This document concerns the luciferase domain-containing protein and a nanobody designed against it.

Target sequence, possibly one domain of the protein: MLLESLRQELLSWNGVSEHPHRFGGVEFRYKNKELGHLHGENLVDFPFPKLVRDELIQARLADPHHVLPNSGWVSFWIKGEQDIPHLLKLFKMQYDRITKK

Starting nanobody, numbered like the target sequentially along the chain: QVQLVESGGGLVQPGGSLRLSCAASGFTGFILLMGWYRQAPGKQRELVARFLSIGATRYADSVKGRFTISGDNAKNTVYLQMNSLKPEDTAVYYCNARALGDDVDDDGEDYWGQGTQVTVSS

Co-folded model of the target and the binder:
Amino acid sequence: MLLESLRQELLSWNGVSEHPHRFGGVEFRYKNKELGHLHGENLVDFPFPKLVRDELIQARLADPHHVLPNSGWVSFWIKGEQDIPHLLKLFKMQYDRITKK
Amino acid sequence: QVQLVESGGGLVQPGGSLRLSCAASGFTGFILLMGWYRQAPGKQRELVARFLSIGATRYADSVKGRFTISGDNAKNTVYLQMNSLKPEDTAVYYCNARALGDDVDDDGEDYWGQGTQVTVSS
């Protein structure tokens, strides 16, 4: 599985759980709050505040959300396993923001 | 009380080096970014370097290749290594931090240090 190492690392984080997402996707949460969700092995969407979203797009670390481009949501299109370290950084940023570490 | 404490400024000859540090304390929210701005006499404050908490960095064109910003998120601290200093780098250097809560619409809040003088002169 392309993303199994990503999944295993995320589930090792305190308070993180995995949930079904529509159309066979997978969503990761810290308690009640979504960190991000996967659509198959091709796309991850993250619900960030607009300020964070703007900084990520300006730095070319993520794209505007493919359906909600004016929101805080961002999209990252996965090319392969080489993207996993970057995806972990995006999830870690979200995790740290939500847990206020 | 939120504080940004800068250190490392001083007088140095052209070609020399200085390392600035800025430690943030008293924050109750998430620090999205920290960075350095500078202001020379009669000039507007300008961005020098930014460190986004994810690790991405940005530099003014005038300092690229000479200055390096780094951060330690666990300590809420940012560093600026300034090499090959030139007289035109003379300015007051200000630490900046932008912090925000977990609200999706949060605009965040900017915090500024008092500034530290860097003087590059023969």

Every structure and every binding effect described here was computed, and none was measured.

### Mutant 1: positions 30 and 102

The first mutant carried p.Phe30His + p.Asp102Pro. In the starting design, Phe30 in CDR1 lay against the target's Met93, Asp96 and Arg97, while Asp102 in CDR3 made only slight contact with the target's Lys33, Arg97 and Lys100. In simulations of the complex with the target, the p.Phe30His + p.Asp102Pro variant was predicted to bind more favorably than the starting design, and it became the incumbent. His30 kept only the contact with Asp96. Pro102 settled against Lys33 and Ile98, and its backbone hydrogen-bonded to Arg97. The new contacts around Pro102 may have outweighed those lost at position 30, though the two substitutions were not tested apart.

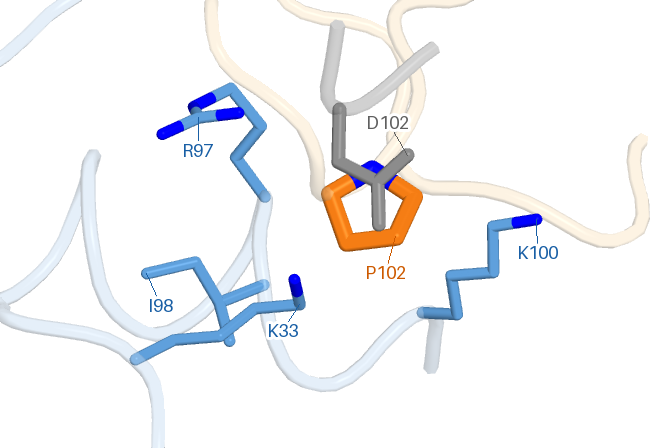
Close-up of p.Asp102Pro with the target's Lys33, Arg97, Ile98 and Lys100; the old side chain is gray, the new one orange and the target's residues blue. Each close-up shows one of several predicted models, with close polar atoms joined by dashes; a bond that most other predictions lack is treated as absent in the text.

### Mutant 2: positions 53 and 58

The next mutant combined p.Ser53Glu + p.Arg58Lys, both in CDR2. Ser53 only grazed the target's Met93. Arg58 formed a salt bridge with the target's Glu55 and lay along its Gln58. Next to the incumbent, the p.Ser53Glu + p.Arg58Lys variant was predicted to bind the target far worse, so the incumbent stayed. Lys58 kept the positive charge but only skimmed Glu55 and Gln58, and the salt bridge was gone. Glu53 reached Met93 more fully, yet its negative charge now sat close to the target's Asp96. Repulsion between those two acids is a likely part of the cost.

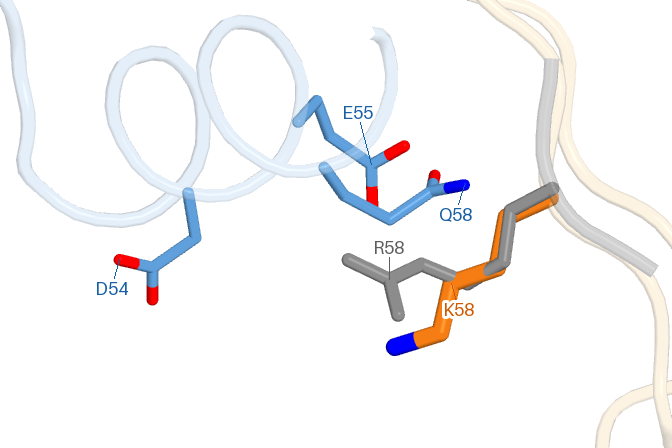
Close-up of p.Arg58Lys with the target's Asp54, Glu55 and Gln58.

### Mutant 3: positions 30, 33 and 99

This mutant carried p.His30Phe + p.Leu33Tyr + p.Ala99Arg, the first of which restored the starting residue. His30 touched the target's Asp96, Leu33 in CDR1 lightly met Leu51 and Glu55, and Ala99 in CDR3 had no lasting contact. The binder with p.His30Phe + p.Leu33Tyr + p.Ala99Arg should bind the target more avidly than the incumbent, by the prediction, and it took over that role. Phe30 again covered the target's Met93, Asp96 and Arg97, and Tyr33 lay against Glu55. Arg99 still found no steady partner. The two larger aromatic rings probably helped by burying more surface, but their shares cannot be separated.

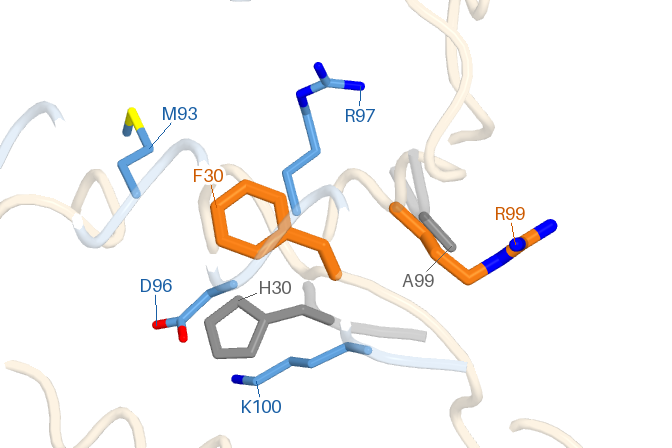
Close-up of p.His30Phe and p.Ala99Arg with the target's Met93, Asp96, Arg97 and Lys100.

### Mutant 4: positions 30 and 58

Here p.Phe30His returned, this time with p.Arg58Ser. Phe30 lay over the target's Met93, Asp96 and Arg97, while Arg58 hydrogen-bonded to the target's Gln58 and rested on it. In simulations of the complex with the target, the p.Phe30His + p.Arg58Ser variant was predicted to bind far less favorably than the incumbent, which was kept. The model gave no reliable placement for the mutant, so its new contacts cannot be read. His30 had been tolerated beside Pro102 earlier. The loss of arginine's long, charged side chain may therefore have mattered more, though this pair does not prove it.

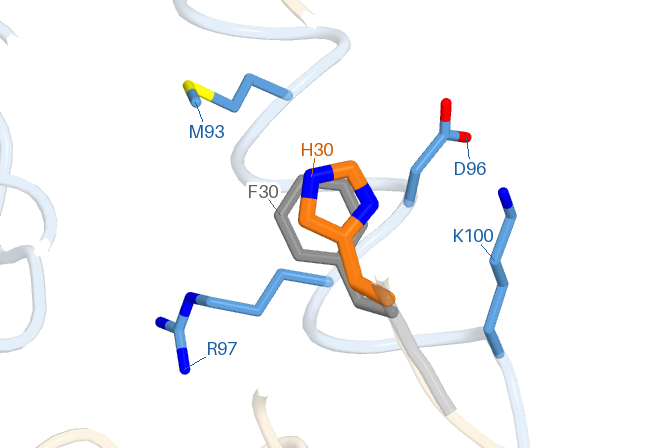
Close-up of p.Phe30His with the target's Met93, Asp96, Arg97 and Lys100.

### Mutant 5: positions 29, 53 and 54

The substitutions were p.Gly29Ala + p.Ser53Glu + p.Ile54Ala. Gly29 in CDR1 shared a backbone-to-backbone hydrogen bond with the target's Lys101. Ser53 grazed Met93, and its CDR2 neighbor Ile54 sat among the target's Leu61, Lys89, Leu90 and Met93. Next to the incumbent, the p.Gly29Ala + p.Ser53Glu + p.Ile54Ala variant was predicted to bind the target far worse, and it was not carried forward. No dependable pose came out. Alanine is smaller than isoleucine and would cover less of that greasy patch, a plausible but unisolated cause.

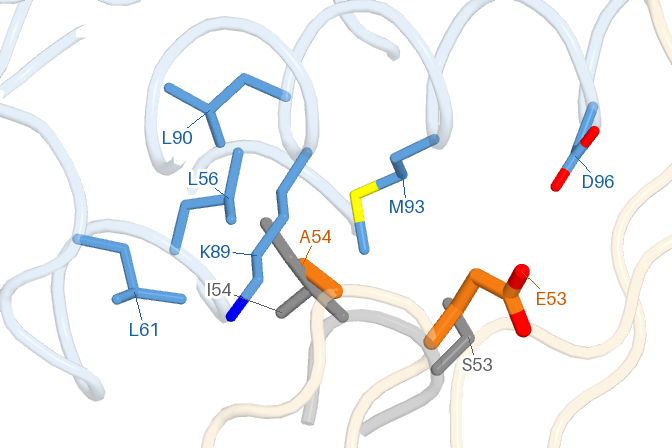
Close-up of p.Ser53Glu and p.Ile54Ala with the target's Leu56, Leu61, Lys89, Leu90, Met93 and Asp96.

### Mutant 6: positions 32, 98 and 101

This mutant brought together p.Leu32Glu + p.Arg98Gly + p.Gly101Tyr. Leu32 in CDR1 lay against the target's Leu51 and Val52. In CDR3, Arg98 also covered Leu51, and the backbone of Gly101 hydrogen-bonded to the target's Arg97. The binder with p.Leu32Glu + p.Arg98Gly + p.Gly101Tyr should bind the target far less avidly than the incumbent, according to the model, and the incumbent remained. The mutant's position on the target was too uncertain to interpret. A charged glutamate is poorly suited to the nonpolar Leu51 and Val52, which may explain part of the loss.

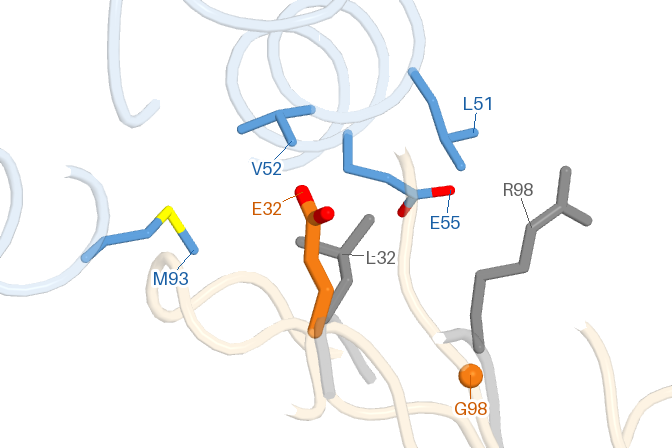
Close-up of p.Leu32Glu and p.Arg98Gly, with the variant laid onto the earlier design's pose, beside the target's Leu51, Val52, Glu55 and Met93.

### Mutant 7: positions 33, 52 and 101

The next set was p.Tyr33Pro + p.Leu52Ile + p.Gly101Arg. Tyr33 and Leu52, from CDR1 and CDR2, both lay against the target's Glu55, and Gly101 offered its backbone hydrogen bond to Arg97. In simulations of the complex with the target, the p.Tyr33Pro + p.Leu52Ile + p.Gly101Arg variant was predicted to bind far less favorably than the incumbent, which held its place. Again the predicted pose could not be trusted. Arg101 would put a positive charge near the target's own Arg97, one possible reason among three changes.

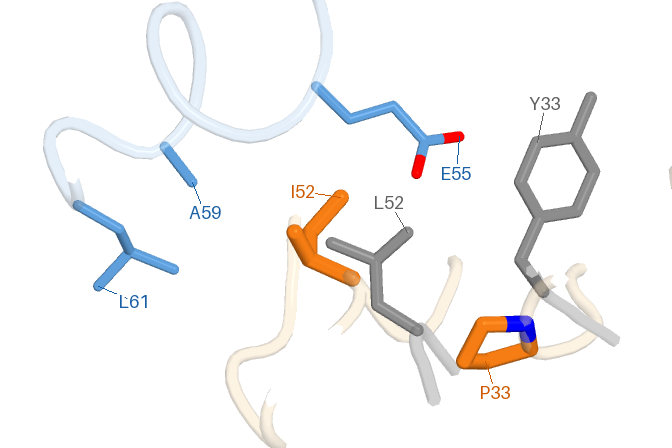
Close-up of p.Tyr33Pro and p.Leu52Ile with the target's Glu55, Ala59 and Leu61.

### Mutant 8: positions 50 and 100

Here the pair was p.Arg50Tyr + p.Leu100Met. Arg50 in CDR2 formed a salt bridge with the target's Glu55, whereas Leu100 in CDR3 made light contact with Leu51, Val52 and Arg97. Next to the incumbent, the p.Arg50Tyr + p.Leu100Met variant was predicted to bind the target about equally well, and the incumbent was retained. Tyr50 replaced the salt bridge with a hydrogen bond to Glu55. Met100 lay more firmly against Leu51, Val52 and Arg97 and added Pro49. The wider contact of methionine may have offset the lost charge pairing.

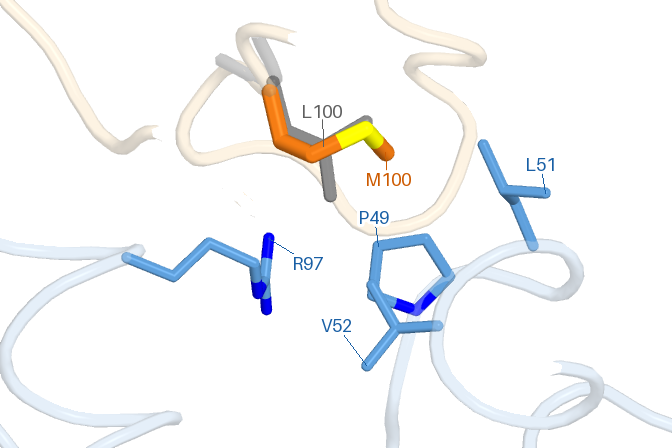
Close-up of p.Leu100Met with the target's Pro49, Leu51, Val52 and Arg97.

### Mutant 9: positions 29, 33 and 101

This mutant held p.Gly29Gln + p.Tyr33Phe + p.Gly101Arg. Gly29 had its backbone pairing with the target's Lys101, Tyr33 lay on Glu55, and the Gly101 backbone hydrogen-bonded to Arg97. The binder with p.Gly29Gln + p.Tyr33Phe + p.Gly101Arg should bind the target far less avidly than the incumbent, the model indicated, and it was set aside. There was no trustworthy pose to compare. Phe33 kept the aromatic ring, so suspicion falls more naturally on the two glycine sites, where bulk was added, but neither was tested alone.

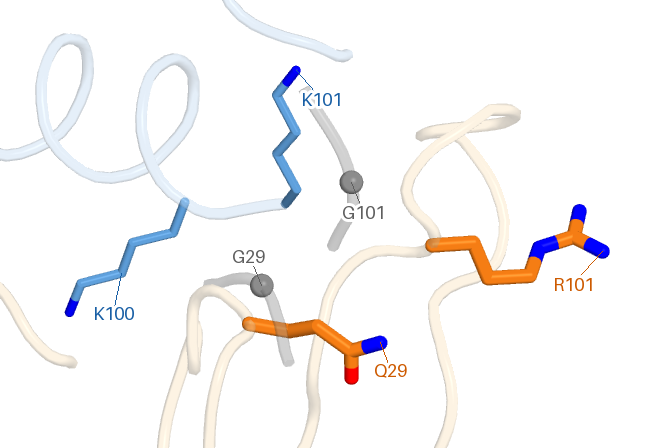
Close-up of p.Gly29Gln and p.Gly101Arg with the target's Lys100 and Lys101.

### Mutant 10: positions 28, 53 and 102

One substitution fell in each CDR: p.Thr28Arg + p.Ser53Asp + p.Pro102Asn. Thr28 brushed the target's Lys101 and Ser53 brushed Met93. Pro102 lay on Ile98, with its backbone hydrogen-bonded to Arg97. In simulations of the complex with the target, the p.Thr28Arg + p.Ser53Asp + p.Pro102Asn variant was predicted to bind less favorably than the incumbent, which stayed in place. Yet all three positions kept essentially the same contacts, including both made by residue 102. The contacts do not explain the drop; Arg28 near the like-charged Lys101 is one possible contributor.

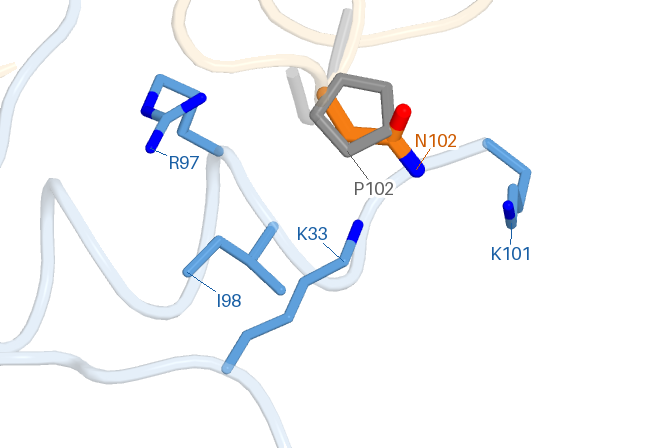
Close-up of p.Pro102Asn with the target's Lys33, Arg97, Ile98 and Lys101.

### Mutant 11: positions 33 and 101

The substitutions were p.Tyr33His + p.Gly101Thr. Tyr33 lay against the target's Glu55, and the backbone of Gly101 hydrogen-bonded to Arg97. Next to the incumbent, the p.Tyr33His + p.Gly101Thr variant was predicted to bind the target far worse, leaving the incumbent unchanged. His33 still covered Glu55, but Thr101 had no steady contact. Its neighbors suffered too: Pro102 lost both Ile98 and its backbone hydrogen bond to Arg97, and Asp103 lost a similar bond. Threonine's extra bulk in place of glycine may have disturbed this stretch of CDR3.

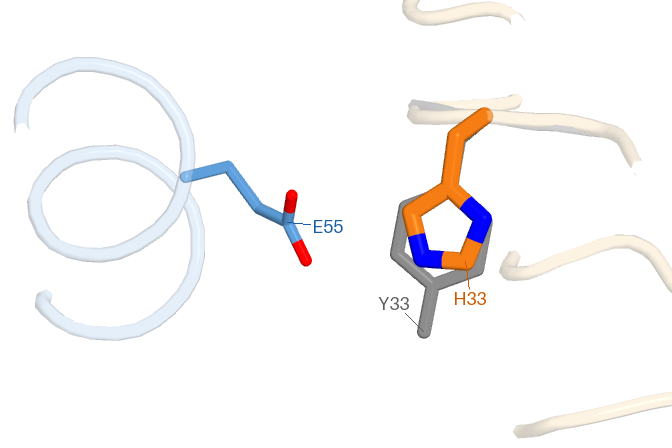
Close-up of p.Tyr33His with the target's Glu55.

### Mutant 12: positions 28, 50 and 53

This mutant combined p.Thr28Val + p.Arg50Tyr + p.Ser53Asn. Thr28 skimmed the target's Lys101, Arg50 held its salt bridge with Glu55, and Ser53 skimmed Met93. The binder with p.Thr28Val + p.Arg50Tyr + p.Ser53Asn should bind the target more avidly than the incumbent, the prediction ran, and it became the new incumbent. Val28 and Asn53 touched the target as lightly as their predecessors. Tyr50 exchanged the salt bridge for a hydrogen bond to Glu55, and Ile54 lost Leu61. Nothing in these contacts accounts for the gain, and no single substitution can be credited.

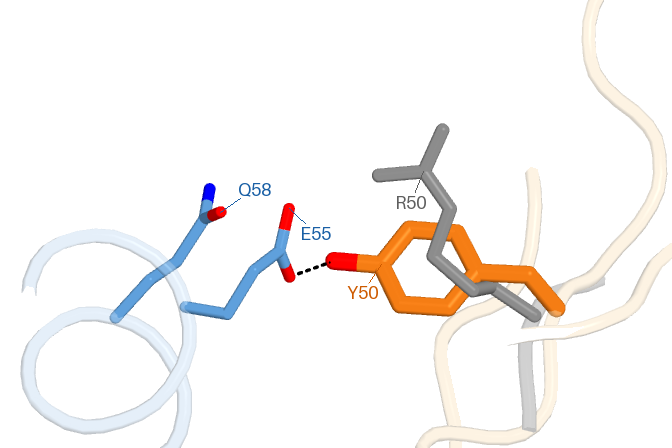
Close-up of p.Arg50Tyr with the target's Glu55 and Gln58.

### Mutant 13: positions 32 and 53

Next came p.Leu32Phe + p.Asn53Ser. Leu32 covered the target's Leu51 and Val52, and Asn53 only grazed Met93. In simulations of the complex with the target, the p.Leu32Phe + p.Asn53Ser variant was predicted to bind about as favorably as the incumbent, which was kept. Phe32 held Leu51 and Val52 and extended to Glu55 and Met93, as a larger ring might. Ser53 grazed Met93 as before. Tyr33, however, lost its contact with Glu55, which may have balanced the gain.

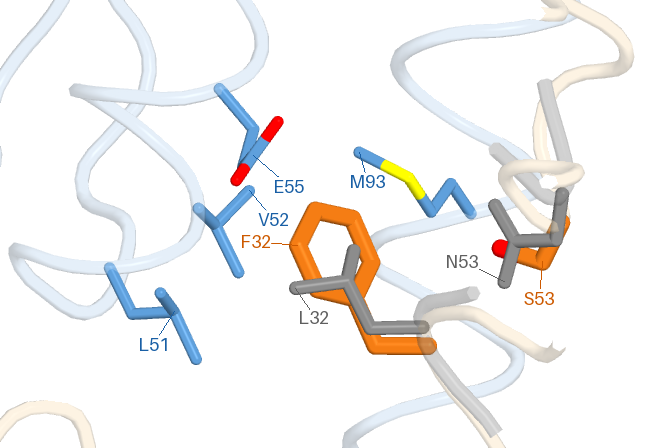
Close-up of p.Leu32Phe and p.Asn53Ser with the target's Leu51, Val52, Glu55 and Met93.

### Mutant 14: positions 27, 50 and 103

This one carried p.Phe27Leu + p.Tyr50Val + p.Asp103Tyr. Phe27 in CDR1 had no steady target contact, Tyr50 hydrogen-bonded to the target's Glu55, and Asp103 in CDR3 lightly met Pro49 and Arg97. Next to the incumbent, the p.Phe27Leu + p.Tyr50Val + p.Asp103Tyr variant was predicted to bind the target worse, and the incumbent stood. Tyr103 gained a backbone hydrogen bond to Arg97, and Arg58 formed a salt bridge with Glu55. Val50 touched nothing steadily. Its nonpolar side chain cannot replace tyrosine's hydrogen bond, a likely but unisolated cost.

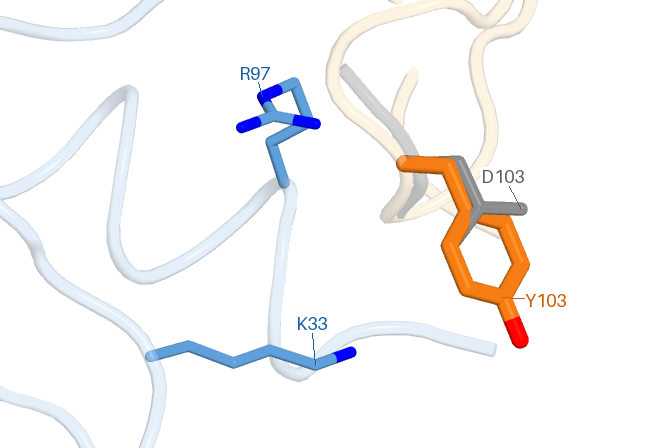
Close-up of p.Asp103Tyr with the target's Lys33 and Arg97.

### Mutant 15: positions 28, 53 and 98

The three substitutions were p.Val28Tyr + p.Asn53Arg + p.Arg98Val. Val28 and Asn53 made only slight contact, with the target's Lys101 and Met93 respectively, while Arg98 lay against Leu51. The binder with p.Val28Tyr + p.Asn53Arg + p.Arg98Val should bind the target far less avidly than the incumbent, as modelled, and it was dropped. Its pose was unreliable, so the cause stays open. Valine is shorter than arginine and may cover Leu51 less well.

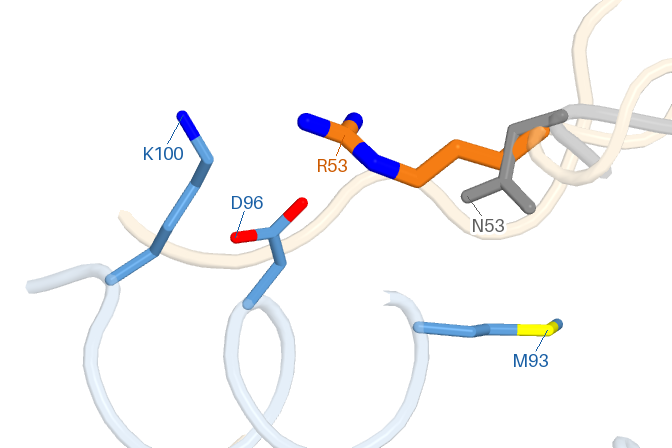
Close-up of p.Asn53Arg with the target's Met93, Asp96 and Lys100.

### Mutant 16: positions 52 and 53

Two neighbors in CDR2 changed here: p.Leu52Ile + p.Asn53Thr. Leu52 lay on the target's Glu55, and Asn53 grazed Met93. In simulations of the complex with the target, the p.Leu52Ile + p.Asn53Thr variant was predicted to bind far less favorably than the incumbent, which remained. Ile52 nevertheless kept its contact with Glu55, and Thr53 met Met93 more fully than asparagine had. The contacts therefore give no reason for so large a predicted loss.

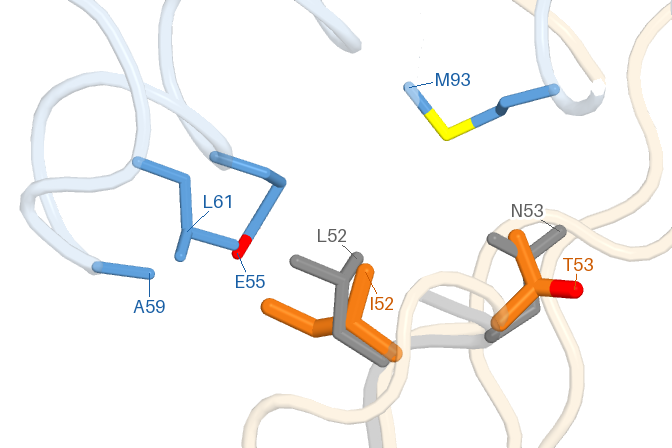
Close-up of p.Leu52Ile and p.Asn53Thr with the target's Glu55, Ala59, Leu61 and Met93.

### Mutant 17: positions 32, 50 and 53

This mutant carried p.Leu32Phe + p.Tyr50Arg + p.Asn53Ser. Leu32 lay on the target's Leu51 and Val52, Tyr50 hydrogen-bonded to Glu55, and Asn53 grazed Met93. Next to the incumbent, the p.Leu32Phe + p.Tyr50Arg + p.Asn53Ser variant was predicted to bind the target better, and it became the incumbent. Phe32 again spanned Leu51, Val52, Glu55 and Met93, while Arg50 and Arg58 both formed salt bridges with Glu55. The same mutant without p.Tyr50Arg had only matched this incumbent in the predictions, so the gain points to Arg50 in this setting, probably through its charge pairing with Glu55.

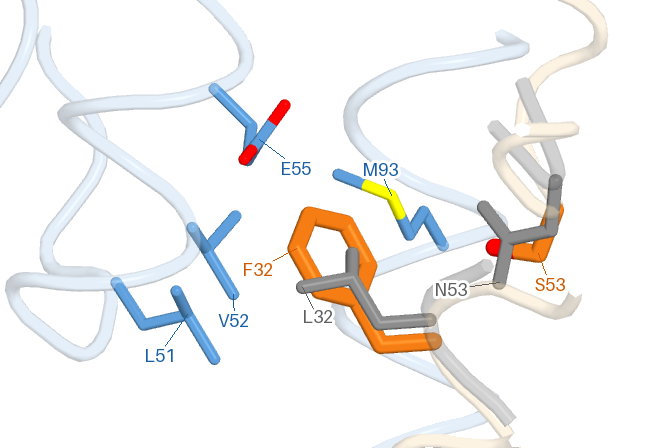
Close-up of p.Leu32Phe and p.Asn53Ser with the target's Leu51, Val52, Glu55 and Met93.

### Mutant 18: positions 30, 54 and 98

The substitutions were p.Phe30Asp + p.Ile54Ser + p.Arg98Glu. Phe30 covered the target's Met93, Asp96, Arg97 and Lys100, Ile54 sat against Lys89, Leu90 and Met93, and Arg98 lay on Leu51. The binder with p.Phe30Asp + p.Ile54Ser + p.Arg98Glu should bind the target far less avidly than the incumbent, by the same modelling, and the incumbent was kept. No firm pose emerged. Exchanging two large nonpolar side chains for small polar or charged ones probably stripped cover from Met93.

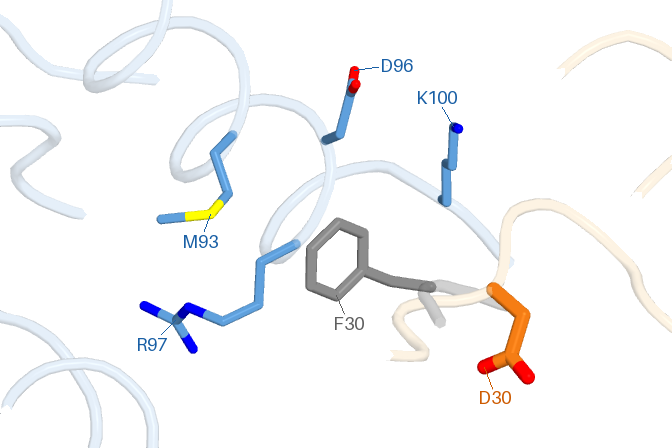
Close-up of p.Phe30Asp, with the variant laid onto the earlier design's pose, beside the target's Met93, Asp96, Arg97 and Lys100.

### The final design

Mutant 17 was the overall best, and was predicted to bind far better than the starting design. It differed from the start by p.Thr28Val + p.Leu32Phe + p.Leu33Tyr + p.Ala99Arg + p.Asp102Pro.

Final nanobody: QVQLVESGGGLVQPGGSLRLSCAASGFVGFIFYMGWYRQAPGKQRELVARFLSIGATRYADSVKGRFTISGDNAKNTVYLQMNSLKPEDTAVYYCNARRLGPDVDDDGEDYWGQGTQVTVSS

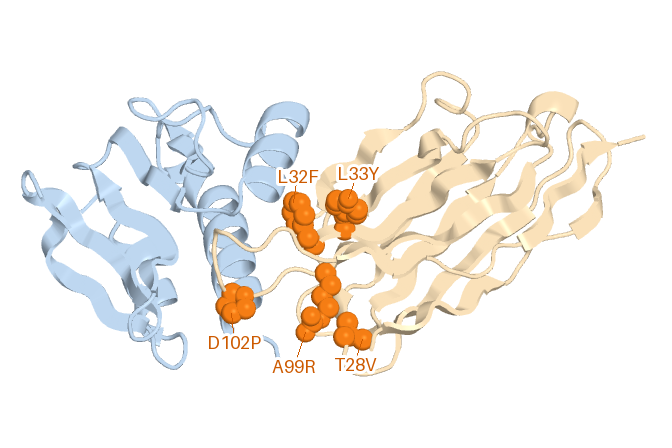
The whole final complex, with the target in pale blue, the binder in pale orange and the side chains that differ from the start as orange spheres.

### What this target wants from a binder

The predictions favored a greasy surface over the target's Leu51, Val52, Leu90 and Met93. Phe30, Phe32 and Ile54 supplied it in the final design. Polar or shortened replacements at 32 and 54 appeared only in mutants with large predicted losses, always with other changes. His30 was tolerated once, beside Pro102.

Glu55 called for positive charge. Arg50 had the clearest support, although Tyr50 could serve in some settings. Arg58 also looked valuable: lysine and serine there both accompanied large predicted losses. Leu52 and Arg98 were best left alone on present evidence, since every mutant that changed them was predicted to fare far worse, but none changed them singly.

In CDR3, the predictions favored glycine at 101, where tyrosine, arginine and threonine all came with large losses. Pro102 was a reasonable choice beside it, with its backbone bonded to Arg97. Asp103 formed a salt bridge with the target's Lys33 in the final model, and Val104, never varied, covered Phe48 and Pro49.

Position 53 suited small serine or asparagine. Acids there are best avoided, as each accompanied a predicted loss and Glu53 sat close to Asp96. Val28 and Arg99 were carried in with improved mutants, but their contacts do not show why, or whether, they helped.